# Nanobody design against Hahella TusB

An aspartate set among alanines in a surface loop is the landmark of this site on TusB, a sulfurtransferase complex subunit from Hahella. Two neighboring strand segments and nearby helices fill out the surface. All structures and binding effects here are predicted in silico, and none is measured.

Target sequence: MVLHIFNKGIRHRELLKTCAELIGPDDSLLLIEDGVIWAKEHRENALIQGLLDAGVKVYALKEDLMARGIAAADAIAIADYAQFVELTERHPRSVSWF

Starting nanobody (VHH), numbered sequentially along the chain rather than by an antibody scheme: QVQLQESGGGLVQAGGSLRLSCAASGRIFSNPSMGWFRQAPGKEREFVAAITGLDDKTYDADSVKGRFAISRDNAKNTVYLQMNSLKPEDTAVYYCAAKKSVSRDFGVEEFDYWGQGTQVTVSS

The two are predicted to dock like this:
């Protein structure tokens, strides 16, 4: 079980694609900072949709969503900083995609 | 569109038991935090019990502790409320609720999705 942490926005789609290709079904994706843009409902979100369809749990950081005025899609869980800590404690490893 | 559907309410004599069920449907993330609230006529909606999505830890209001138990079927996003030793003061409409946040704050304002409610009536 790996926690993948992704902080890059819409201009780094290829990095997200690489991340999505390496994520296993028991892994989680946490979107932070500019990466929370990927939590939005929009037609070009096929990478996130593919992860959700594969059963990957996708989270977005509440503080970063609020700071950017972004509403996350219903399929995206929202974690605050306390839950970010819980996620890192619950996953044996974390990988940062910065 | 996320929908929550309660079932299992009804009329029961004091001391009896009921089991409420709530099924979530639509495009919601797996294992949401879910809870039960209740509202008696002329009163505010009050927290009854919740189960968290991260670790399935349960939380109960003091007024129902030891009598009610929340549980979940992870495969189906269905939660249950087992209600034992029912009292007339438990008479209310019971609402299932779910939240997008995985936080452990169970204030009514923290829940994003609500069912239509199921009536529980406990006669003396």
């Amino acid at each position: 079980m790996v926690l993948h942490i992704f902080n890059k926005g819409i201009r780094h789609r290829e990095l997200l694609k690489t991340c999505a290709e390496l994520i296993g079904p028991d892994d989680s994706l946490l979107l932070i900072e500019d990466g929370v843009i990927w939590a939005k409902e929009h037609r070009e979100n096929a990478l996130i949709q593919g992860l959700l369809d594969a059963g990957v749990k996708v989270y977005a950081l509440k503080e970063d969503l609020m700071a950017r005025g972004i509403a996350a899609a219903d399929a995206i869980a929202i974690a605050d900083y306390a839950q970010f800590v819980e996620l890192t404690e619950r996953h044996p490893r974390s990988v940062s995609w910065f | 569109q996320v929908q929550l559907q309660e079932s299992g309410g009804g009329l029961v004599q004091a001391g009896g038991s009921l089991r409420l069920s709530c099924a979530a449907s639509g495009r919601i993330f797996s294992n949401p935090s879910m809870g039960w609230f209740r509202q008696a006529p002329g009163k505010e909606r009050e927290f009854v019990a919740a189960i968290t999505g991260l670790d399935d830890k349960t939380y109960d209001a003091d007024s129902v502790k030891g009598r009610f138990a929340i549980s979940r079927d992870n495969a189906k996003n269905t939660v249950y409320l087992q209600m034992n030793s029912l009292k007339p003061e438990d008479t209310a409409v019971y609402y299932c609720a779910a939240k997008k946040s995985v936080s452990r704050d169970f204030g009514v304002e923290e829940f994003d999705y609500w069912g239509q409610g199921t009536q529980v009536t406990v006669s003396s």

In the starting model, that aspartate, target Asp74, meets binder Val2, Phe29, Lys100 and Tyr113. In CDR3, Lys100 and Val102 form backbone hydrogen bonds with target Ile78, and Arg104 makes a salt bridge with target Glu86. CDR2 rests against the helix carrying Glu86. Each mutant below is built on the running best and compared with it, and all swaps are in the binder.

## 1. F29T + L54I + V108A

Our model estimates that F29T + L54I + V108A boosts binding. In CDR1, Thr29 keeps the backbone hydrogen bond to target Asp74 and the packing on Ala75 and Ala77, but gives up Ile76. In CDR2, Ile54 trades target Tyr59 and Glu86 for Leu87, a natural partner for a branched hydrocarbon, while still contacting Gln83 and Arg90. Position 108 has no steady contact before or after.

Elsewhere, binder Arg27 gains a salt bridge with target Glu41, Lys100 packs on target Asp74, and Val102 on target Tyr59. This mutant alone cannot apportion the credit. All three swaps carry forward as the running best.

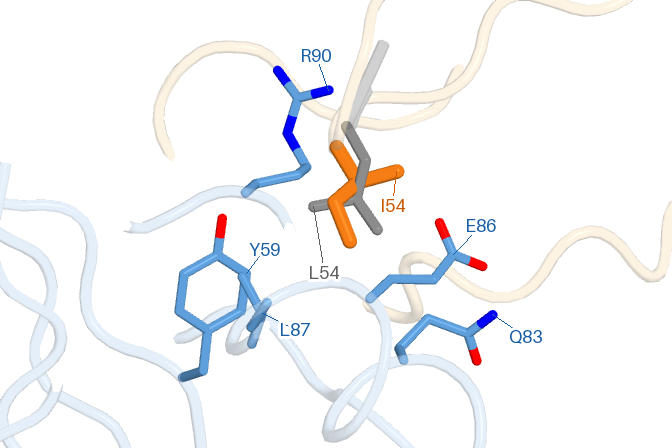
L54I among target Tyr59, Gln83, Glu86, Leu87 and Arg90, with the old side chain gray, the new one orange and target residues blue. In every panel, a dashed line is a polar contact in that particular model; the description keeps to bonds found in a majority of the models.

## 2. S101T

The predicted binding outlook for S101T is strongly negative. Ser101 in CDR3 only grazes target Ile78, whereas threonine packs on it, but binder Arg27 loses target Glu41 and Val102 loses target Tyr59. Position 101 lies between the two residues that bond to the Ile78 backbone, so an extra methyl may disturb a close fit. Ser101 stays.

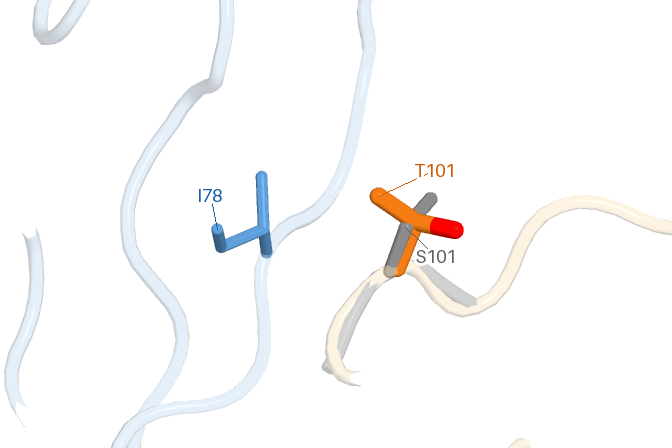
S101T beside target Ile78.

## 3. T29R + I54P

Here is the computed call for T29R + I54P: binding is sharply down. The model cannot place this mutant reliably, leaving no new contacts to read. Arginine puts a long, charged chain where threonine lay on two target alanines, and proline restricts the CDR2 backbone near target Arg90. Either could be responsible, and neither is kept.

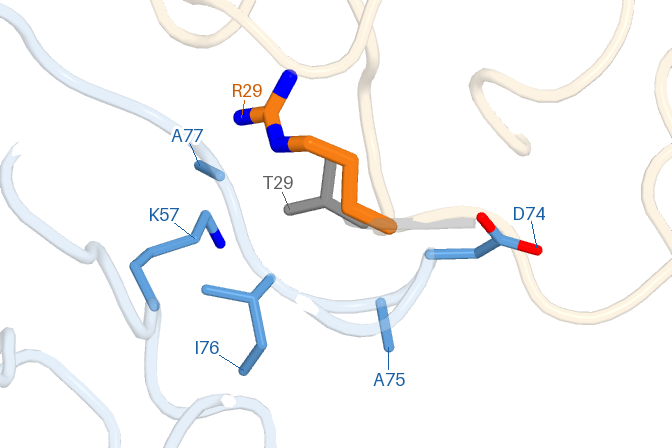
T29R with target Lys57, Asp74, Ala75, Ile76 and Ala77.

## 4. T29F

Restoring phenylalanine with T29F diminishes binding in the model. The ring regains target Ile76 and keeps the other contacts of Thr29, while binder Arg27 switches its salt bridge from target Glu41 to Asp53. This isolates one swap from mutant 1 and favors threonine in this background, even though it touches less of the target. The ring may be shifting CDR1. Thr29 stays.

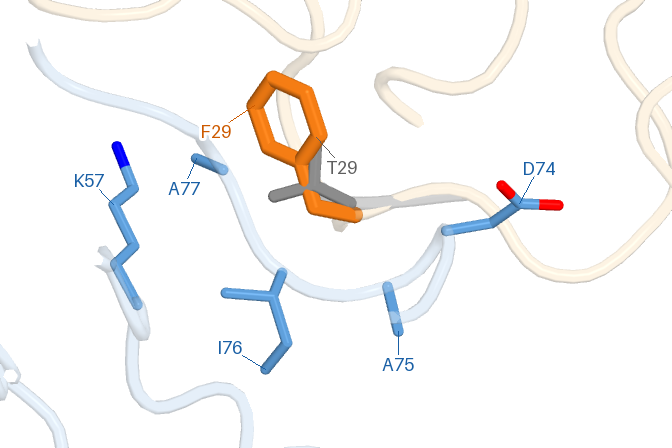
T29F against target Asp74 through Ala77, with Lys57 also drawn.

## 5. R27S + G53R + I54R

For R27S + G53R + I54R, the modelled outlook is much weaker binding. No dependable pose emerges. The mutant removes the arginine that paired with target Glu41 and puts two into CDR2, where Gly53 skimmed target Lys57 and Ile54 packed near Arg90. Crowding and charge repulsion are plausible causes, though the swaps cannot be separated. The running best stands.

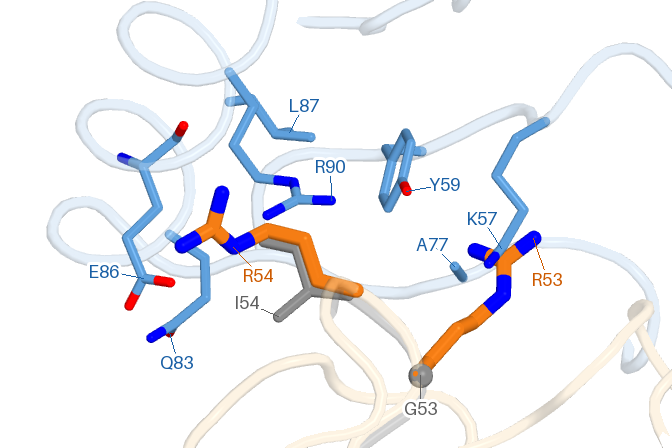
I54R and G53R laid onto the earlier design's pose, near target Lys57, Tyr59, Gln83, Glu86, Leu87 and Arg90.

## 6. D55S

The prediction for D55S is that binding falls steeply. Asp55 in CDR2 sits close to the like-charged target Glu86, and serine replaces that apparent repulsion with a hydrogen bond. Binder Lys100 also gains a salt bridge with target Asp74. Against this, Arg27 loses target Glu41 and Val102 loses target Tyr59. The local contacts do not explain so large a drop. Asp55 stays.

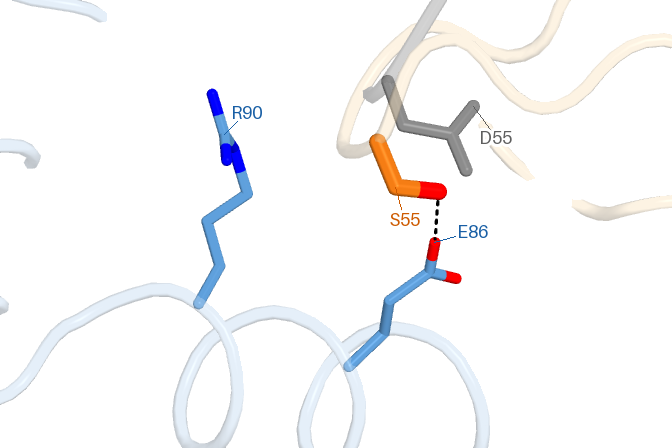
D55S near target Glu86 and Arg90.

## 7. R27S + R104K

Our model estimates that R27S + R104K weakens binding. Ser27 cannot bridge to target Glu41 and merely brushes Asp74 and Ala75. Lys104 preserves the salt bridge with target Glu86, although an amine offers fewer hydrogen-bonding options than a guanidinium group. The lost bridge is the more visible change, but either swap may contribute. Both arginines stay.

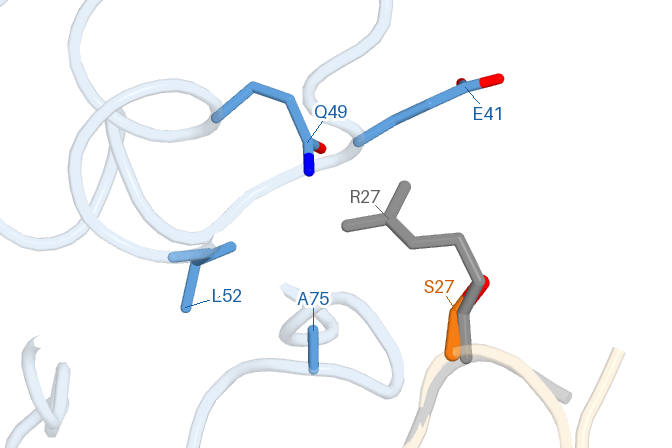
R27S with target Glu41, Gln49, Leu52 and Ala75.

## 8. R27Y

R27Y has a negative predicted binding outlook. Tyrosine hydrogen-bonds to target Gln49 and packs on Ala75, at the cost of the salt bridge with Glu41. With acidic target residues within reach, a flexible positive side chain seems to suit this edge of the site better than a neutral ring. Arg27 stays.

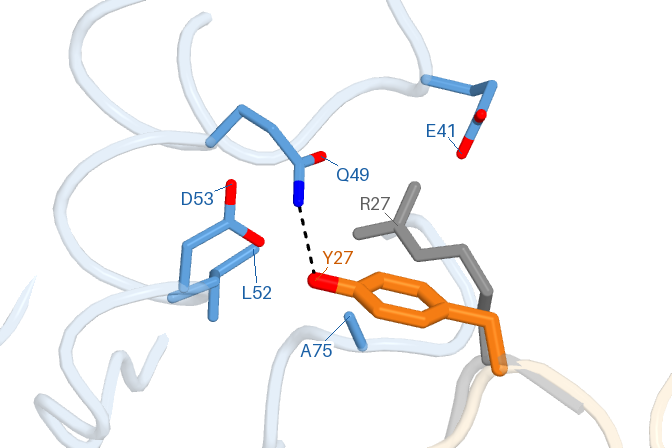
R27Y with target Glu41, Gln49, Leu52, Asp53 and Ala75.

## 9. S30D

The computed call for S30D is that binding is down. Ser30 in CDR1 makes only glancing contact with target Lys57. Aspartate packs on that lysine but forms no salt bridge, so it may pay for shedding water without gaining a charge partner. Ser30 remains in the running best.

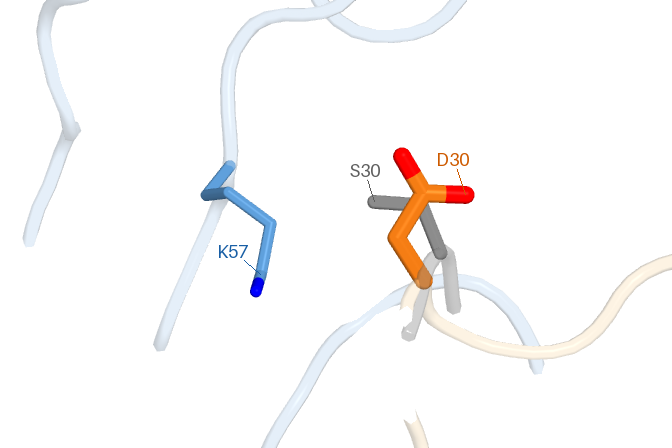
S30D beside target Lys57.

## 10. S103T

The model estimates that S103T greatly diminishes binding. Ser103 in CDR3 lightly touches target Asp80 and Gln83, while threonine packs on Asp80. Pressing a branched side chain against a carboxylate may be unfavorable, but this small contact change hardly accounts for the size of the loss. Ser103 stays.

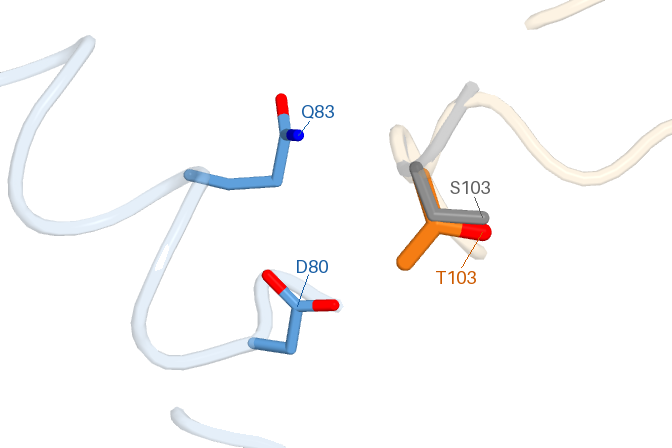
S103T near target Asp80 and Gln83.

## 11. T29F + I54L + R104G

The predicted binding outlook for T29F + I54L + R104G is very poor. Phe29 reaches target Ile76 but loses the backbone bond to Asp74, Leu54 trades target Leu87 for Glu86, and Gly104 gives up the Glu86 salt bridge. The three contacts gained elsewhere in mutant 1 also vanish, though binder Arg27 finds a backbone bond with target Ala75. The drop exceeds that of T29F alone, suggesting a further cost at 54, 104 or both. Nothing carries forward.

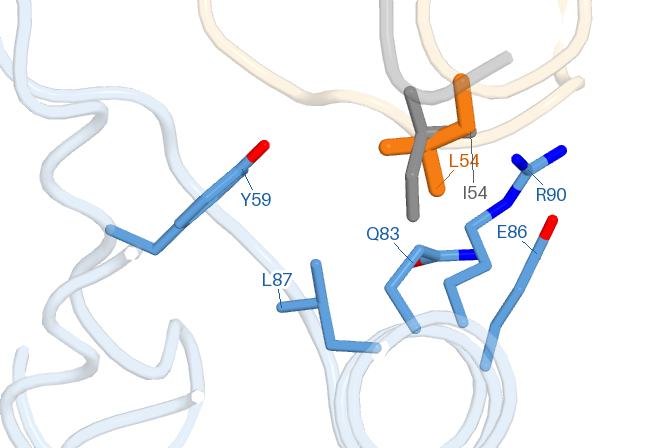
I54L among target Tyr59, Gln83, Glu86, Leu87 and Arg90.

## 12. I28G + S30G + R104P

Here is the model's call for I28G + S30G + R104P: binding is far down. The complex has no trustworthy pose. Ile28 and Ser30 touched the target only lightly, but two glycines could loosen CDR1. Proline cannot pair with target Glu86 and also constrains CDR3. The running best is unchanged.

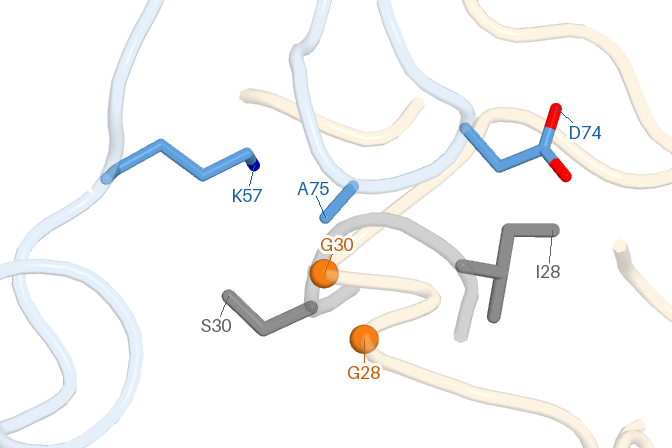
I28G and S30G laid onto the earlier design's pose, near target Lys57, Asp74 and Ala75.

## 13. P32I

Our model estimates that P32I strengthens binding. Pro32 has no steady target contact, whereas isoleucine packs on target Ala77, whose small nonpolar side chain leaves room for a larger partner.

Contacts shift around it. Binder Asn31 gains a hydrogen bond to the target Val58 backbone, Ile28 packs on target Ala75, and the Val2 backbone bonds to target Asp74. Binder Arg27 loses target Glu41, and Thr29 loses its Asp74 backbone bond and Ala77 packing, so these contacts are evidently dispensable here. Removing proline may let CDR1 settle differently. This mutant becomes the running best.

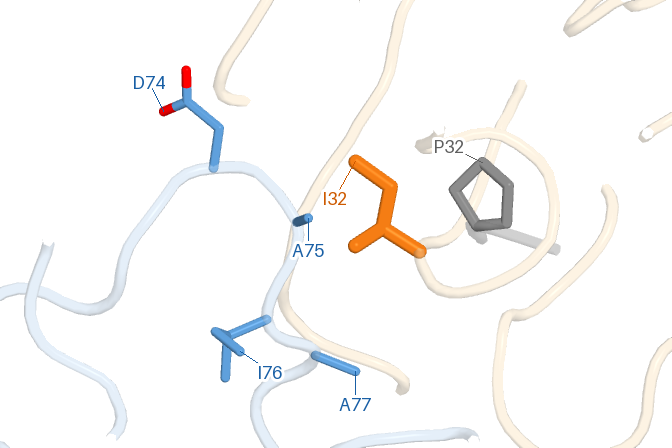
P32I with target Asp74, Ala75, Ile76 and Ala77.

## 14. N31D + R104D

For N31D + R104D, the computed binding outlook is negative. Asn31 hydrogen-bonds to the backbone of target Val58 and Ala75. Aspartate, lacking an amide donor, instead bridges to target Lys57 and bonds to Tyr59. Asp104 loses the Glu86 salt bridge and has no steady contact. Binder Thr29 returns to the target's Asp74 loop, but Val2, Ile28 and Ser30 each lose a contact. The new interactions apparently fail to cover the losses, and neither swap is kept.

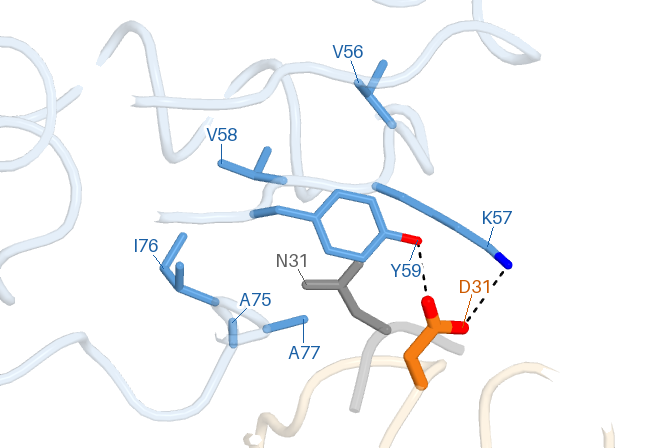
N31D between target Val56 through Tyr59 and Ala75 through Ala77.

## 15. I54L + K100Y

The predicted call for I54L + K100Y is that binding is sharply down. Leu54 gives up target Gln83 and adds a backbone bond to Arg90. Tyr100 keeps the Ile78 backbone pairing and hydrogen-bonds to target Asp74, but loses lysine's bond to the Ala72 backbone. Binder Val2 and Ile28 lose contacts too. A slim, positive side chain may fit this acidic loop better than a ring, though the swap is not tested alone. Both are dropped.

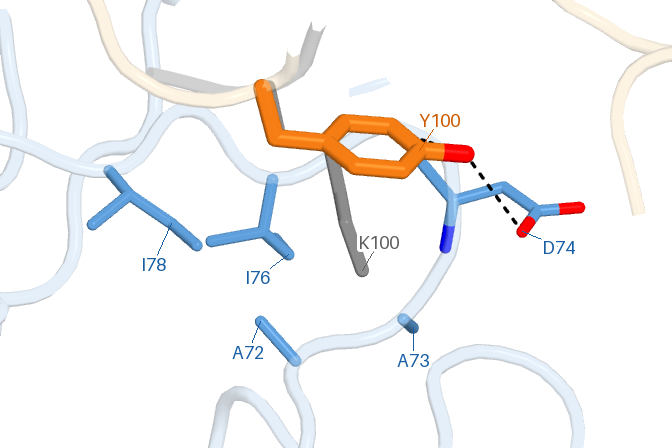
K100Y with target Ala72, Ala73, Asp74, Ile76 and Ile78.

## 16. N31M + I32H

The model estimates that N31M + I32H reduces binding. Met31 packs across target Lys57, Val58, Tyr59 and Ala77 but cannot make asparagine's side-chain hydrogen bonds. His32 leaves target Ala77 to pack on Ala75 and bond to the Asp74 backbone. Binder Arg27 gains a contact, while Val2, Ile28 and Ser30 each lose one. These neighbors seem to work better with the polar residue at 31 and the nonpolar one at 32. The running best stands.

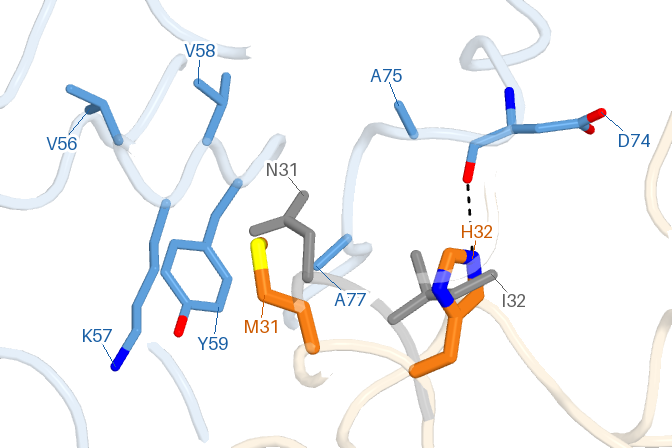
N31M and I32H with target Val56 through Tyr59, Asp74, Ala75 and Ala77.

## 17. N31V + S103Q

N31V + S103Q has a strongly negative binding outlook in the model. Val31 replaces the bonds to the target backbone with packing on Lys57, Tyr59 and Ala77. Gln103 packs on and hydrogen-bonds to target Asp80. Binder Ser30 and Asp56 lose their links to target Lys57, and Gly53 its bond to Tyr59. A weakened polar network along that strand may explain the result, though enlarging residue 103 was also costly in mutant 10. Neither swap is kept.

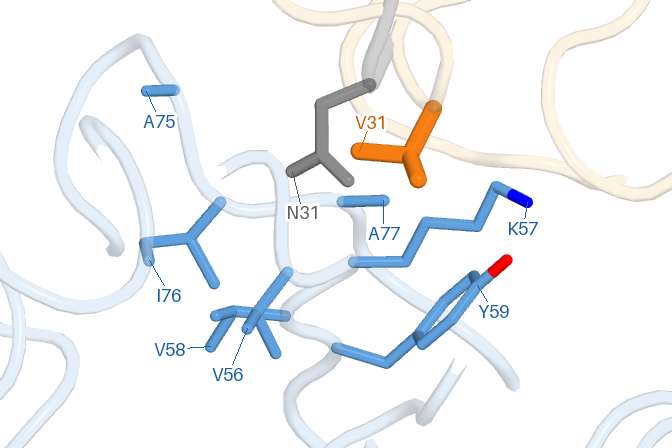
N31V between target Val56 through Tyr59 and Ala75 through Ala77.

## 18. S30N + I32L

Here is the computed call for S30N + I32L: binding is up. Asn30 keeps serine's backbone bond to target Lys57, packs on that residue and adds a hydrogen bond to the Gly55 backbone. Its neutral amide can donate such a bond, which the aspartate in mutant 9 could not. Leu32 extends the nonpolar packing from target Ala77 to Ala75, and binder Asp55 now packs on target Arg90. Either swap could supply the gain, and both join the running best.

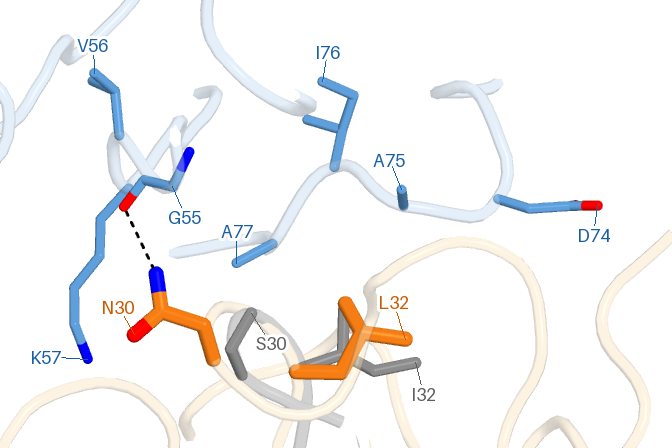
I32L and S30N with target Gly55 through Lys57 and Asp74 through Ala77.

## 19. N30S + L32W + S103T

Our model estimates that N30S + L32W + S103T greatly weakens binding. It finds no convincing arrangement for the complex. Serine removes the amide that reached target Gly55, tryptophan may be too bulky for the spot over target Ala75 and Ala77, and S103T was already unfavorable alone. None carries forward.

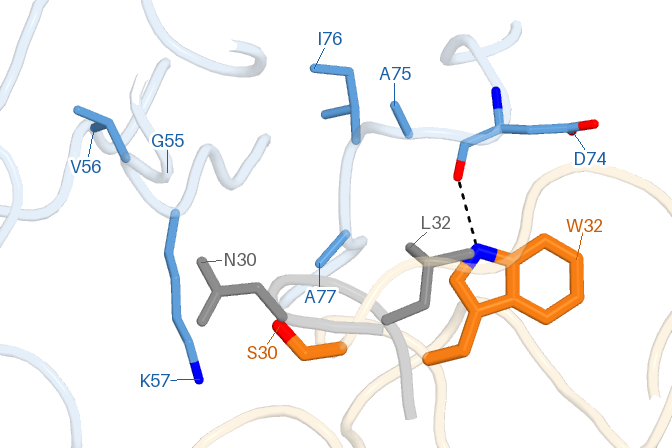
L32W and N30S with target Gly55 through Lys57 and Asp74 through Ala77.

## What the target favors

The best design overall is mutant 18, which differs from the start by F29T + S30N + P32L + L54I + V108A. It is predicted to bind far better than the starting nanobody, and its modelled interface is confident.

Final sequence: QVQLQESGGGLVQAGGSLRLSCAASGRITNNLSMGWFRQAPGKEREFVAAITGIDDKTYDADSVKGRFAISRDNAKNTVYLQMNSLKPEDTAVYYCAAKKSVSRDFGAEEFDYWGQGTQVTVSS

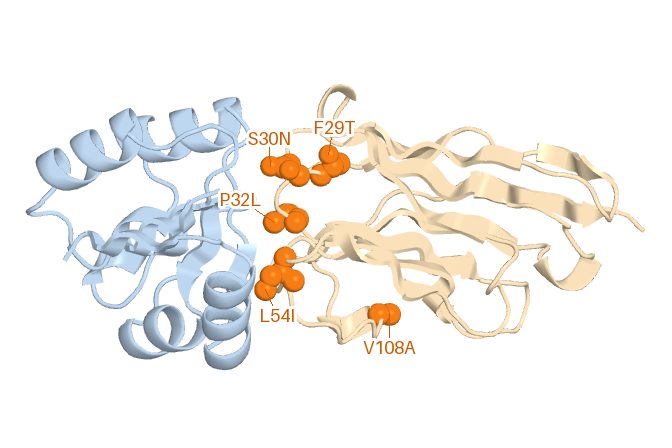
The final complex, with the target pale blue, the binder pale orange and side chains that differ from the start as orange spheres.

In CDR1, the predictions favor amides at 30 and 31 to reach the backbone of target Gly55, Val58 and Ala75, and a medium aliphatic side chain at 32 over target Ala75 and Ala77. Threonine is preferred to phenylalanine at 29. Arginine fares best at 27, although it ends up bonded to the target Asp53 backbone rather than Glu41.

In CDR2, they favor keeping Gly53 against target Lys57 and Tyr59, Ile54 on the helix at Gln83, Glu86 and Leu87, and Asp55 beside target Arg90. Binder Asp56 pairs with target Lys57.

In CDR3, Lys100 and Val102 hold the backbone of target Ile78, Arg104 pairs with target Glu86, and Tyr113 bonds to target Asp74. The predictions favor small serines at 101 and 103 and positive side chains at 100 and 104, though evidence for the latter two comes only from combined swaps.

The models argue against added bulk at 101 or 103, an acid at 30, and removing Asp55 merely because it lies near a like charge. Mutants that introduce proline or glycine into the contact loops, or lose the Asn31 amide, also fare poorly, always alongside other swaps. An extra contact is no guarantee of better predicted binding, so each swap is best judged with the rest of the interface in view.